An arginine flanked by lysines on an exposed helix marks this site on BioD, the ATP-dependent dethiobiotin synthetase of Alphaproteobacteria. The binder is an 83-residue minibinder that meets the site with its first two helices and the loop after them. All structures and binding outcomes here are computed predictions, not measurements.

Target sequence: MKTLFITATGTDTGKTYVTAALSQALSAKGRSVRVLKPVISGFDESDFQDTDTAVLLNSAGLSATKEAVEATSPWRFKEPLSPDMAAGREGREIDCKSLVRFCLKAQAGNEDCLLIEGIGGAMVPLDATHTVLDWIAELKAPALVVCGSYLGTLSHTLTTIAALRGRDITIAGVVVSESEESPVPVSETADTLTRFLDGLKIATVSRNAGPEKVLAAVSEMTGL

Starting binder sequence: SAAFERETEQVYRELMAAVEELEDPAADAATDVILRALKEADPDDEGTARAYHETLQETLDLLQSDEFRGMSTEEQVAALRRI

Predicted complex (target, then binder):
């Protein structure tokens, strides 16, 4: 089984778009794919068909049933806040060991590929002492970093990579996902990141890229 | 080798199924054993890959033993911590 953790430099960088595209393209090539979004906030239990979890399930050819949602996103919180805060609003806590164990159990499955999508950026707090960074580090899974092309993305991306490297996390590569507003061509953003991120592969994805183009952009760096 | 990797994957699947049956404190202790072994494993280094496989098999054999299944949760945690 090939496992990939999809993290990002922040919220709304295109993490779900990239993950769903990879899942759809791998499935179209006859590969079995399981997709996880273990922690999600802003989740409406009465209308979960319009959620990132439903998008991910549909990308793998699955219906977003209550059972499929539970198997994909066991930590669901109503408020659209940082997950530690959202859990606190409901009198709950996210147990990082339980989260890691959930992902380890998924790795014991029979699928060809396991895609694990994080929440927000790589250092989003999960509880009083843990962030998404701790979760990635415990899994020892390679991380694909999704960033945007908006003004400020370079500093956010370089900082995210520094944090991952500081924990000896294997970085499969970086995807520059074209933002709605992009002050320069995505290629200029990618070229700058390449100069500063020695030895790290950088790919670009336009806003209109189909699933096959997204997979092709990251296939070599991820081994997918 | 690919055959050895498949054997290790099979042991891993059986182990994770056995961990699912444990109470949370014992499941956490078994998870700590797995994560420690995984951290030290290099699939390109046959010695560490074999040590990883052996740790998984030892843990699985423990979880499947009648002695372990008869233990209290606290005794199970202590047994797992000795691996």
């Amino acid at each position: 089984m090939k496992t990939l953790f999809i993290t990002a430099t922040g919220t709304d960088t295109g993490k779900t778009y990239v993950t769903a595209a990879l899942s759809q393209a791998l499935s179209a090539k006859g590969r079995s794919v399981r997709v996880l979004k273990p922690v999600i906030s802003g989740f409406d239990e009465s209308d979960f068909q319009d959620t990132d979890t439903a998008v991910l399930l549909n990308s793998a050819g699955l219906s977003a049933t209550k059972e499929a949602v539970e198997a994909t996103s066991p930590w669901r919180f109503k408020e659209p806040l940082s997950p530690d805060m959202a859990a606190g609003r409901e009198g709950r806590e996210i147990d990082c060991k339980s989260l890691v164990r959930f992902c380890l159990k998924a790795q014991a499955g029979n699928e060809d590929c396991l895609l694990i999508e994080g929440i927000g950026g790589a250092m989003v707090p999960l509880d009083a002492t843990h962030t998404v960074l701790d979760w990635i580090a415990e899994l020892k899974a390679p991380a694909l970093v999704v960033c945007g092309s908006y003004l400020g993305t370079l500093s956010h991306t370089l900082t995210t990579i520094a944090a991952l490297r500081g924990r000896d996390i294997t970085i499969a590569g970086v995807v520059v996902s074209e933002s709605e507003e992009s002050p320069v061509p995505v290629s200029e953003t990618a070229d700058t990141l390449t100069r500063f991120l020695d030895g790290l592969k950088i790919a670009t994805v336009s806003r209109n890229a189909g699933p096959e183009k997204v997979l092709a952009a990251v296939s070599e760096m991820t081994g997918l | 080798s690919a055959a050895f990797e498949r054997e290790t994957e099979q042991v891993y699947r059986e182990l994770m199924a056995a961990v699912e049956e444990l109470e949370d404190p014992a499941a956490d202790a078994a998870t700590d054993v797995i994560l420690r072994a995984l951290k030290e494993a290099d699939p390109d280094d046959e010695g560490t890959a074999r040590a990883y496989h052996e740790t998984l098999q030892e843990t699985l054999d423990l979880l499947q033993s009648d002695e372990f299944r008869g233990m209290s949760t606290e005794e199970q945690v202590a047994a797992l911590r000795r691996i």

Each mutant is made from the running best and compared with it, beginning with the starting design. All mutations are in the binder, and residues numbered 95 or above belong to the target.

## Mutant 1: D24E and K39R

In helix 2, D24 forms a salt bridge with target R101, and the backbone of K39 hydrogen-bonds to target K140. Predicted affinity is higher with D24E and K39R, and both are carried forward. E24 lies near the like-charged target D95, R39 only grazes K140, and binder A41 loses its backbone bond to K140. These contacts do not explain the gain.

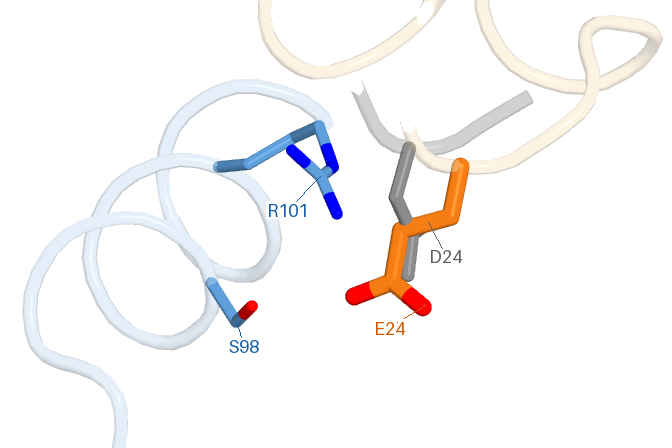
D24E beside target S98 and R101, with the old side chain gray, the new one orange and target residues blue. In every panel, a dashed line is a polar contact in that particular model; the text follows the consensus of the predictions, so the two can differ.

## Mutant 2: Y12S and A41Y

Y12, in helix 1, hydrogen-bonds to the backbone of target L104 and rests against Q107 and A108, while loop residue A41 has no stable contact. Together, Y12S and A41Y are predicted to improve binding, giving a new running best. S12 scarcely reaches A108 and binder L35 loses contact with L104, but the Y41 backbone bonds to K140. That bond may offset the lost packing, although neither mutation is tested alone.

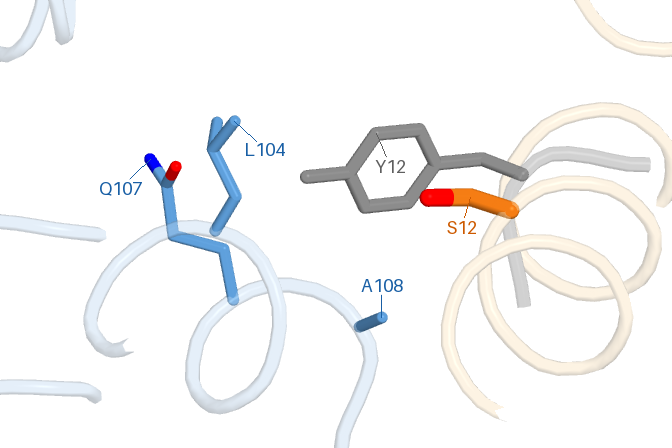
Y12S with target L104, Q107 and A108.

## Mutant 3: R13M

R13, in helix 1, lies against target A108 and hydrogen-bonds to N110 and the backbone of G109. R13M is predicted to impair binding and is dropped. Methionine only brushes A108 and N110, and its inability to donate side-chain hydrogen bonds to this target loop probably accounts for the loss, despite new packing between binder T31 and R101.

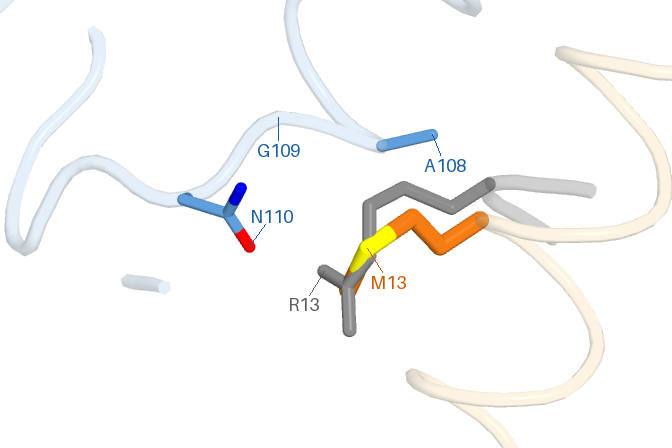
R13M with target A108, G109 and N110.

## Mutant 4: E20D and I34R

E20, in helix 1, packs against target K105 and forms a salt bridge with it, while I34, in helix 2, lightly touches L104. With E20D and I34R, predicted affinity is far lower, and the running best stands. No reliable bound arrangement emerges. A shorter acid may miss K105, and arginine may be unwelcome beside the nonpolar L104, but this pair cannot separate the effects.

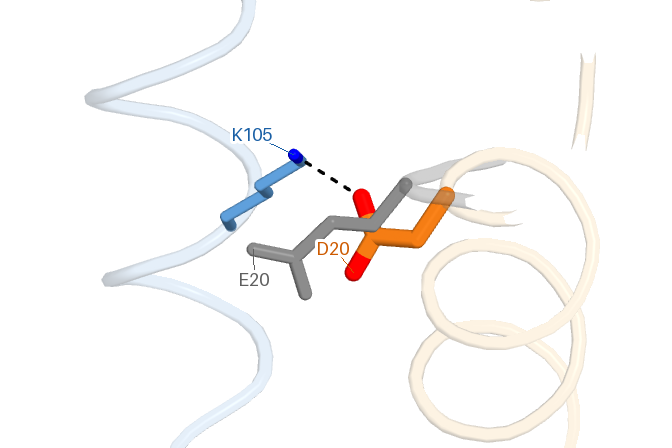
E20D with target K105.

## Mutant 5: T31S and L38V

In helix 2, T31 contacts target K97 and hydrogen-bonds to R101, while L38 meets K140 through both packing and a backbone hydrogen bond. T31S with L38V is predicted to be very harmful, and neither is kept. The complex cannot be modelled with confidence. Each side chain loses a carbon, so reduced packing at either position is a plausible cause.

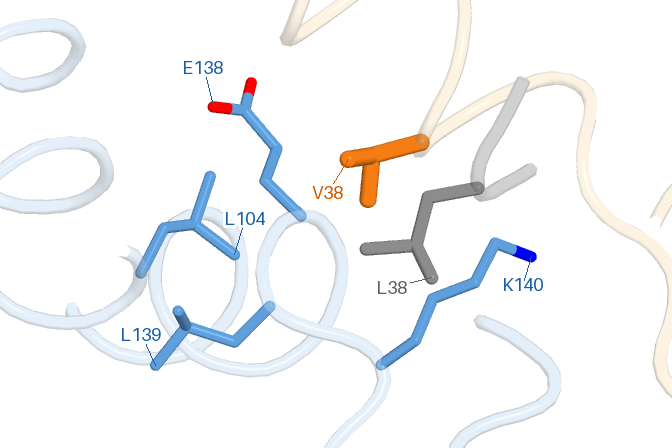
L38V with target L104, E138, L139 and K140.

## Mutant 6: Y41R

Loop residue Y41 hydrogen-bonds to target K140 through its backbone. Y41R is predicted to be harmless but offers no clear gain, so tyrosine stays. R41 keeps the bond, and binder L38 adds contact with L139. A main-chain interaction probably depends little on the side chain.

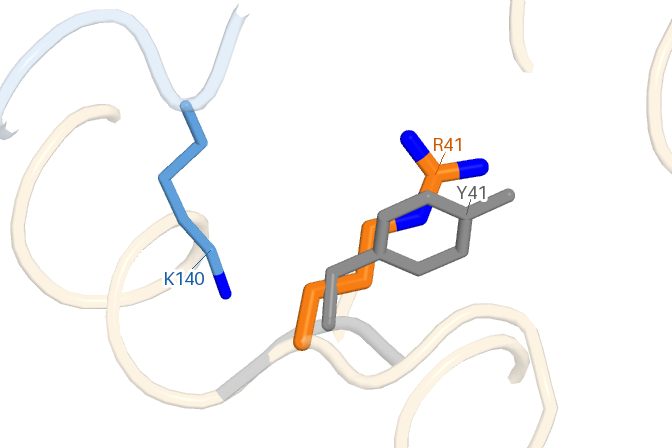
Y41R with target K140.

## Mutant 7: S12F

S12, in helix 1, makes only glancing contact with target A108. S12F is predicted to be helpful and joins the running best. The phenyl ring settles against L104, Q107 and A108, probably burying nonpolar surface that serine is too small to cover.

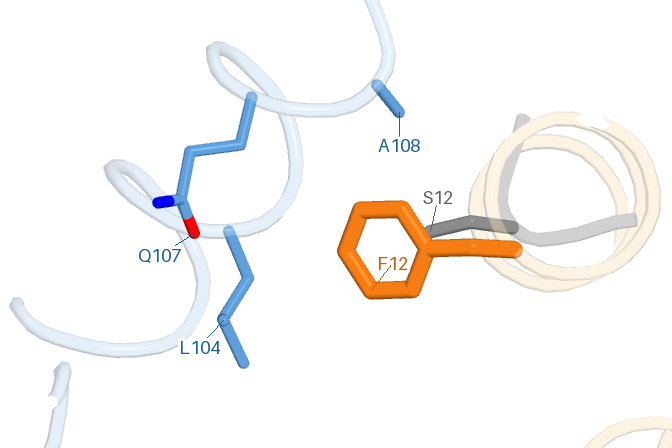
S12F with target L104, Q107 and A108.

## Mutant 8: F12R

F12R replaces the ring that covers target L104, Q107 and A108 with a long, charged side chain. Predicted affinity is much lower, and F12 is retained. R12 merely skims Q107 and A108, although binder R13 gains a hydrogen bond to the A108 backbone. The patch appears to reward nonpolar packing more than size alone.

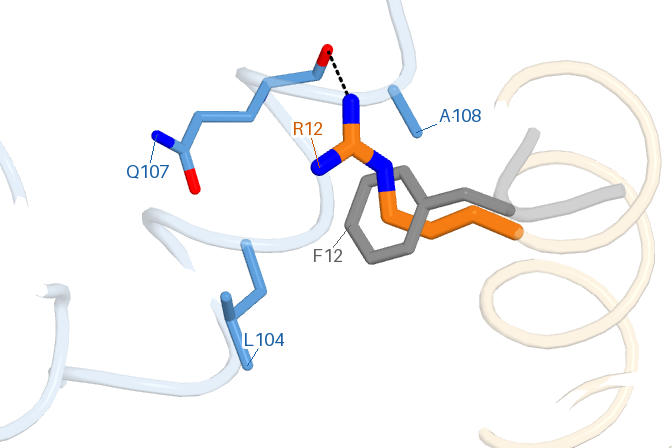
F12R with target L104, Q107 and A108.

## Mutant 9: Y41R

Y41R is now made with F12 in place, where the Y41 backbone still bonds to target K140. Predicted affinity is essentially unchanged, and the mutation is not adopted. The bond again survives, consistent with a contact that does not need the ring.

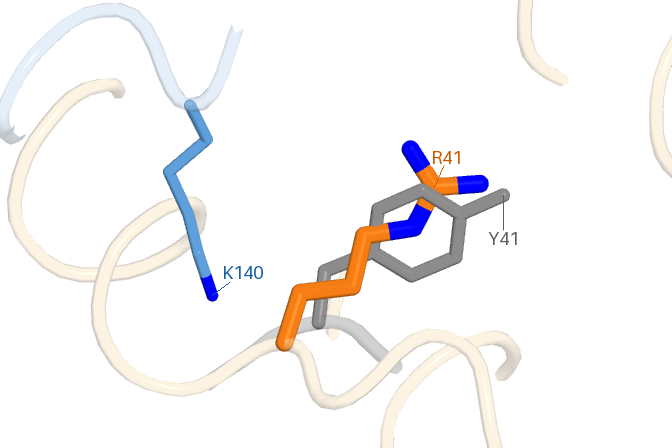
Y41R beside target K140.

## Mutant 10: A27E

A27, in helix 2, is just within reach of target R101. A27E is predicted to improve binding and is carried forward. E27 lies along R101 and forms salt bridges with both R101 and K105. Nearby, binder D28 switches its salt bridge from R101 to K97, and E24 loses both a bridge to R101 and its proximity to D95. The acids seem better matched to the target's basic helix in this arrangement.

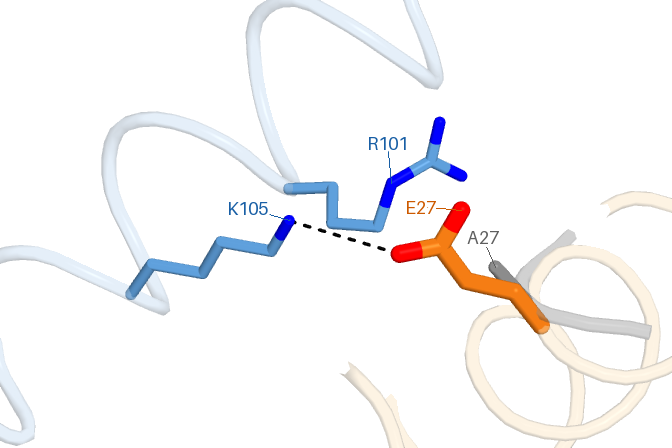
A27E with target R101 and K105.

## Mutant 11: I34R

I34, in helix 2, has only marginal contact with target L104. On its own, I34R is predicted to impair binding severely and is discarded. The binder has no dependable placement on the target. Isoleucine may support the binder's own packing or occupy a space too nonpolar for a charge. This mutation could account for mutant 4, leaving the effect of E20D unknown.

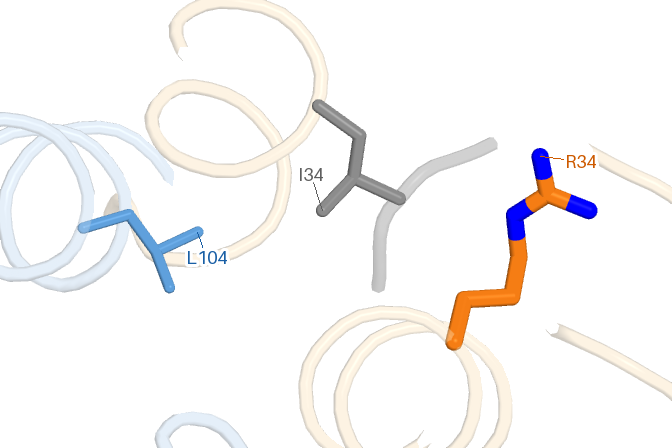
I34R laid onto the earlier design's pose, with target L104.

## Mutant 12: F12V and L38K

F12 covers target L104, Q107 and A108, while L38 rests against K140 and bonds to it through the backbone. The combination of F12V and L38K is predicted to be harmful and is not kept. K38 preserves the bond and packs against L104, L139 and K140, whereas V12 hardly reaches A108. Loss of the ring is a likely cause, though the added charge near K140 may also contribute.

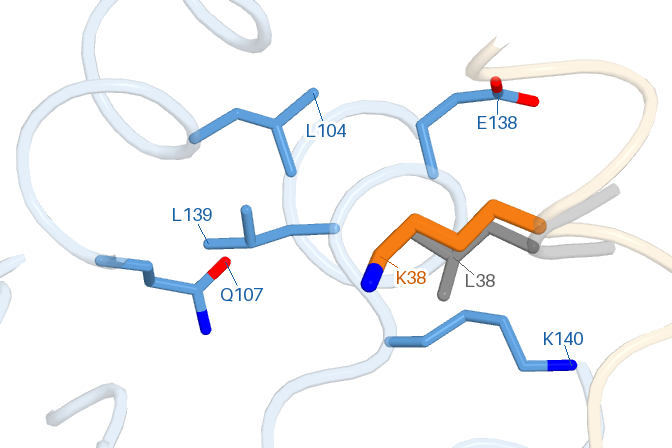
L38K with target L104, Q107, E138, L139 and K140.

## Mutant 13: D32A

D32, in helix 2, forms a salt bridge with target K97. D32A gives far lower predicted affinity, so aspartate remains. Alanine makes no lasting target contact. Binder D28 gains a bridge to R101 and L35 gains packing against V100, but these apparently cannot replace the lost charge pair.

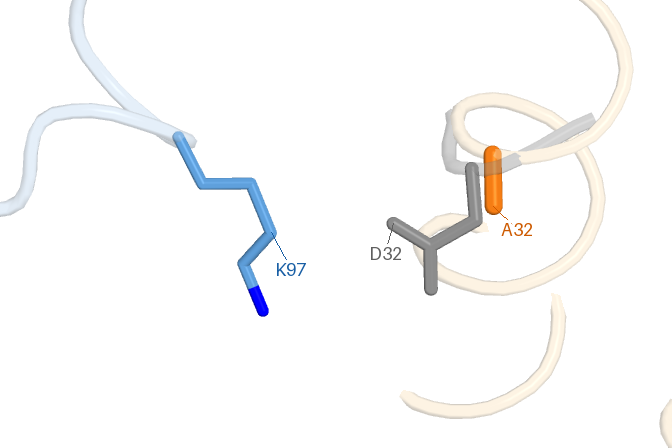
D32A with target K97.

## Mutant 14: D28Y

D28, one turn earlier in helix 2, lies against target K97 and pairs with its charge. D28Y is predicted to be strongly harmful and is set aside. Y28 leans on R101 instead, while binder E27 loses its packing and salt bridge there and T31 loses contact with K97. The ring probably disturbs its neighbours as well as removing a useful charge.

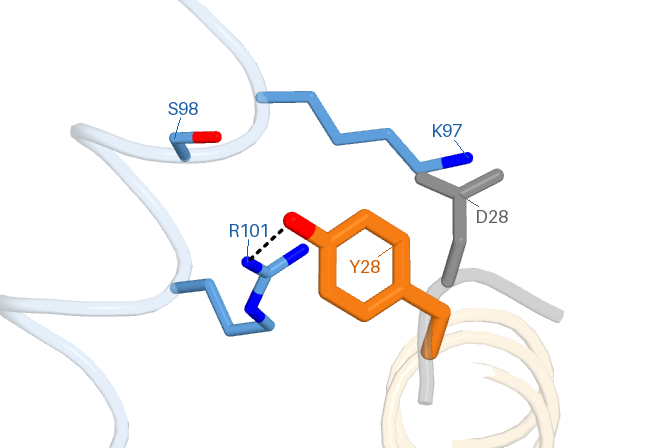
D28Y with target K97, S98 and R101.

## Mutant 15: R13F and Y41A

In the running best, R13 rests on target A108 and the Y41 backbone bonds to K140. Predicted affinity is much lower with R13F and Y41A, and both are dropped. Each contact persists, so the contacts leave the loss unexplained. The earlier tolerance at position 41 points toward R13F without isolating it.

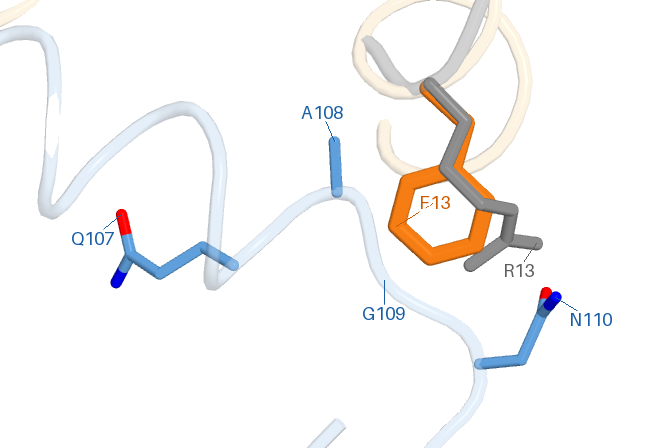
R13F with target Q107, A108, G109 and N110.

## Mutant 16: R13W

R13W puts an indole in place of the arginine that lies against target A108. It is predicted to impair binding greatly, and R13 is kept. W13 still contacts A108, so lost packing is not an evident cause. As with methionine and phenylalanine, the missing feature may be arginine's charged tip, which hydrogen-bonds to G109 and N110 in an earlier model, though not in the running best.

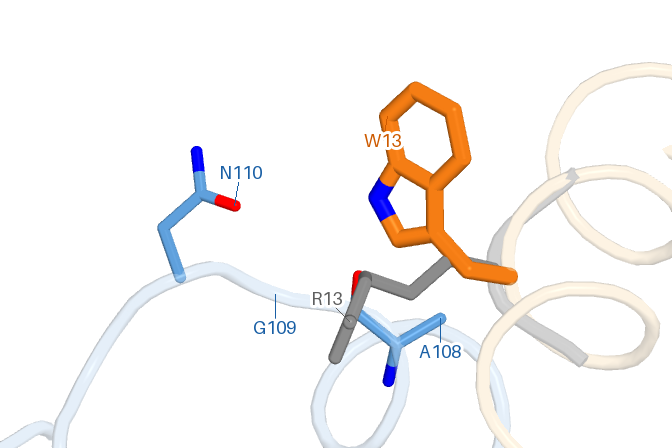
R13W with target A108, G109 and N110.

## Overall best design

Mutant 10 is the overall best, differing from the start by Y12F, D24E, A27E, K39R and A41Y. Its predicted affinity is far higher than that of the starting design, and its interface is modelled with confidence.

Final binder sequence: SAAFERETEQVFRELMAAVEELEEPAEDAATDVILRALREYDPDDEGTARAYHETLQETLDLLQSDEFRGMSTEEQVAALRRI

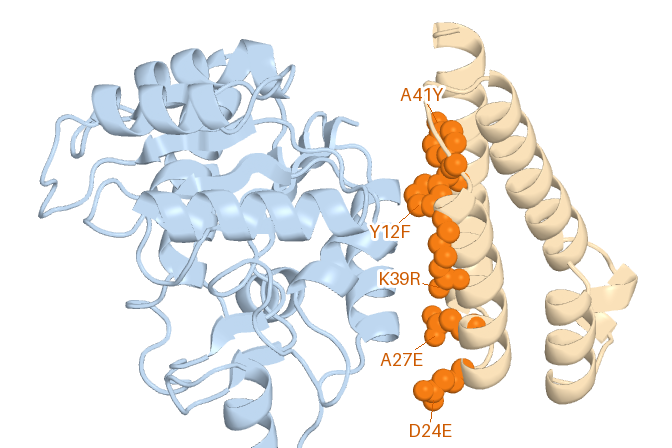
The final complex, with the target pale blue, the binder pale orange and side chains that differ from the start as orange spheres.

## What the predictions favor

On binder helix 1, the predictions favor phenylalanine at position 12, which joins M16 over the target patch around L104 and A108, and arginine at 13. On helix 2, they favor acids at 27, 28 and 32, facing target K97, R101 and K105, with T31 packed among them and isoleucine retained at 34.

The backbones of binder residues 38, 39 and 41 hold target K140, and R39 also pairs with E138. Position 41 accepts either tyrosine or arginine. Leucine is the best-supported choice at 38, although its replacements occur only in double mutants.

The changes to avoid, by these predictions, are arginine at 12 or 34, methionine or an aromatic ring at 13, a bulky ring in place of the acid at 28, and loss of the acid at 32.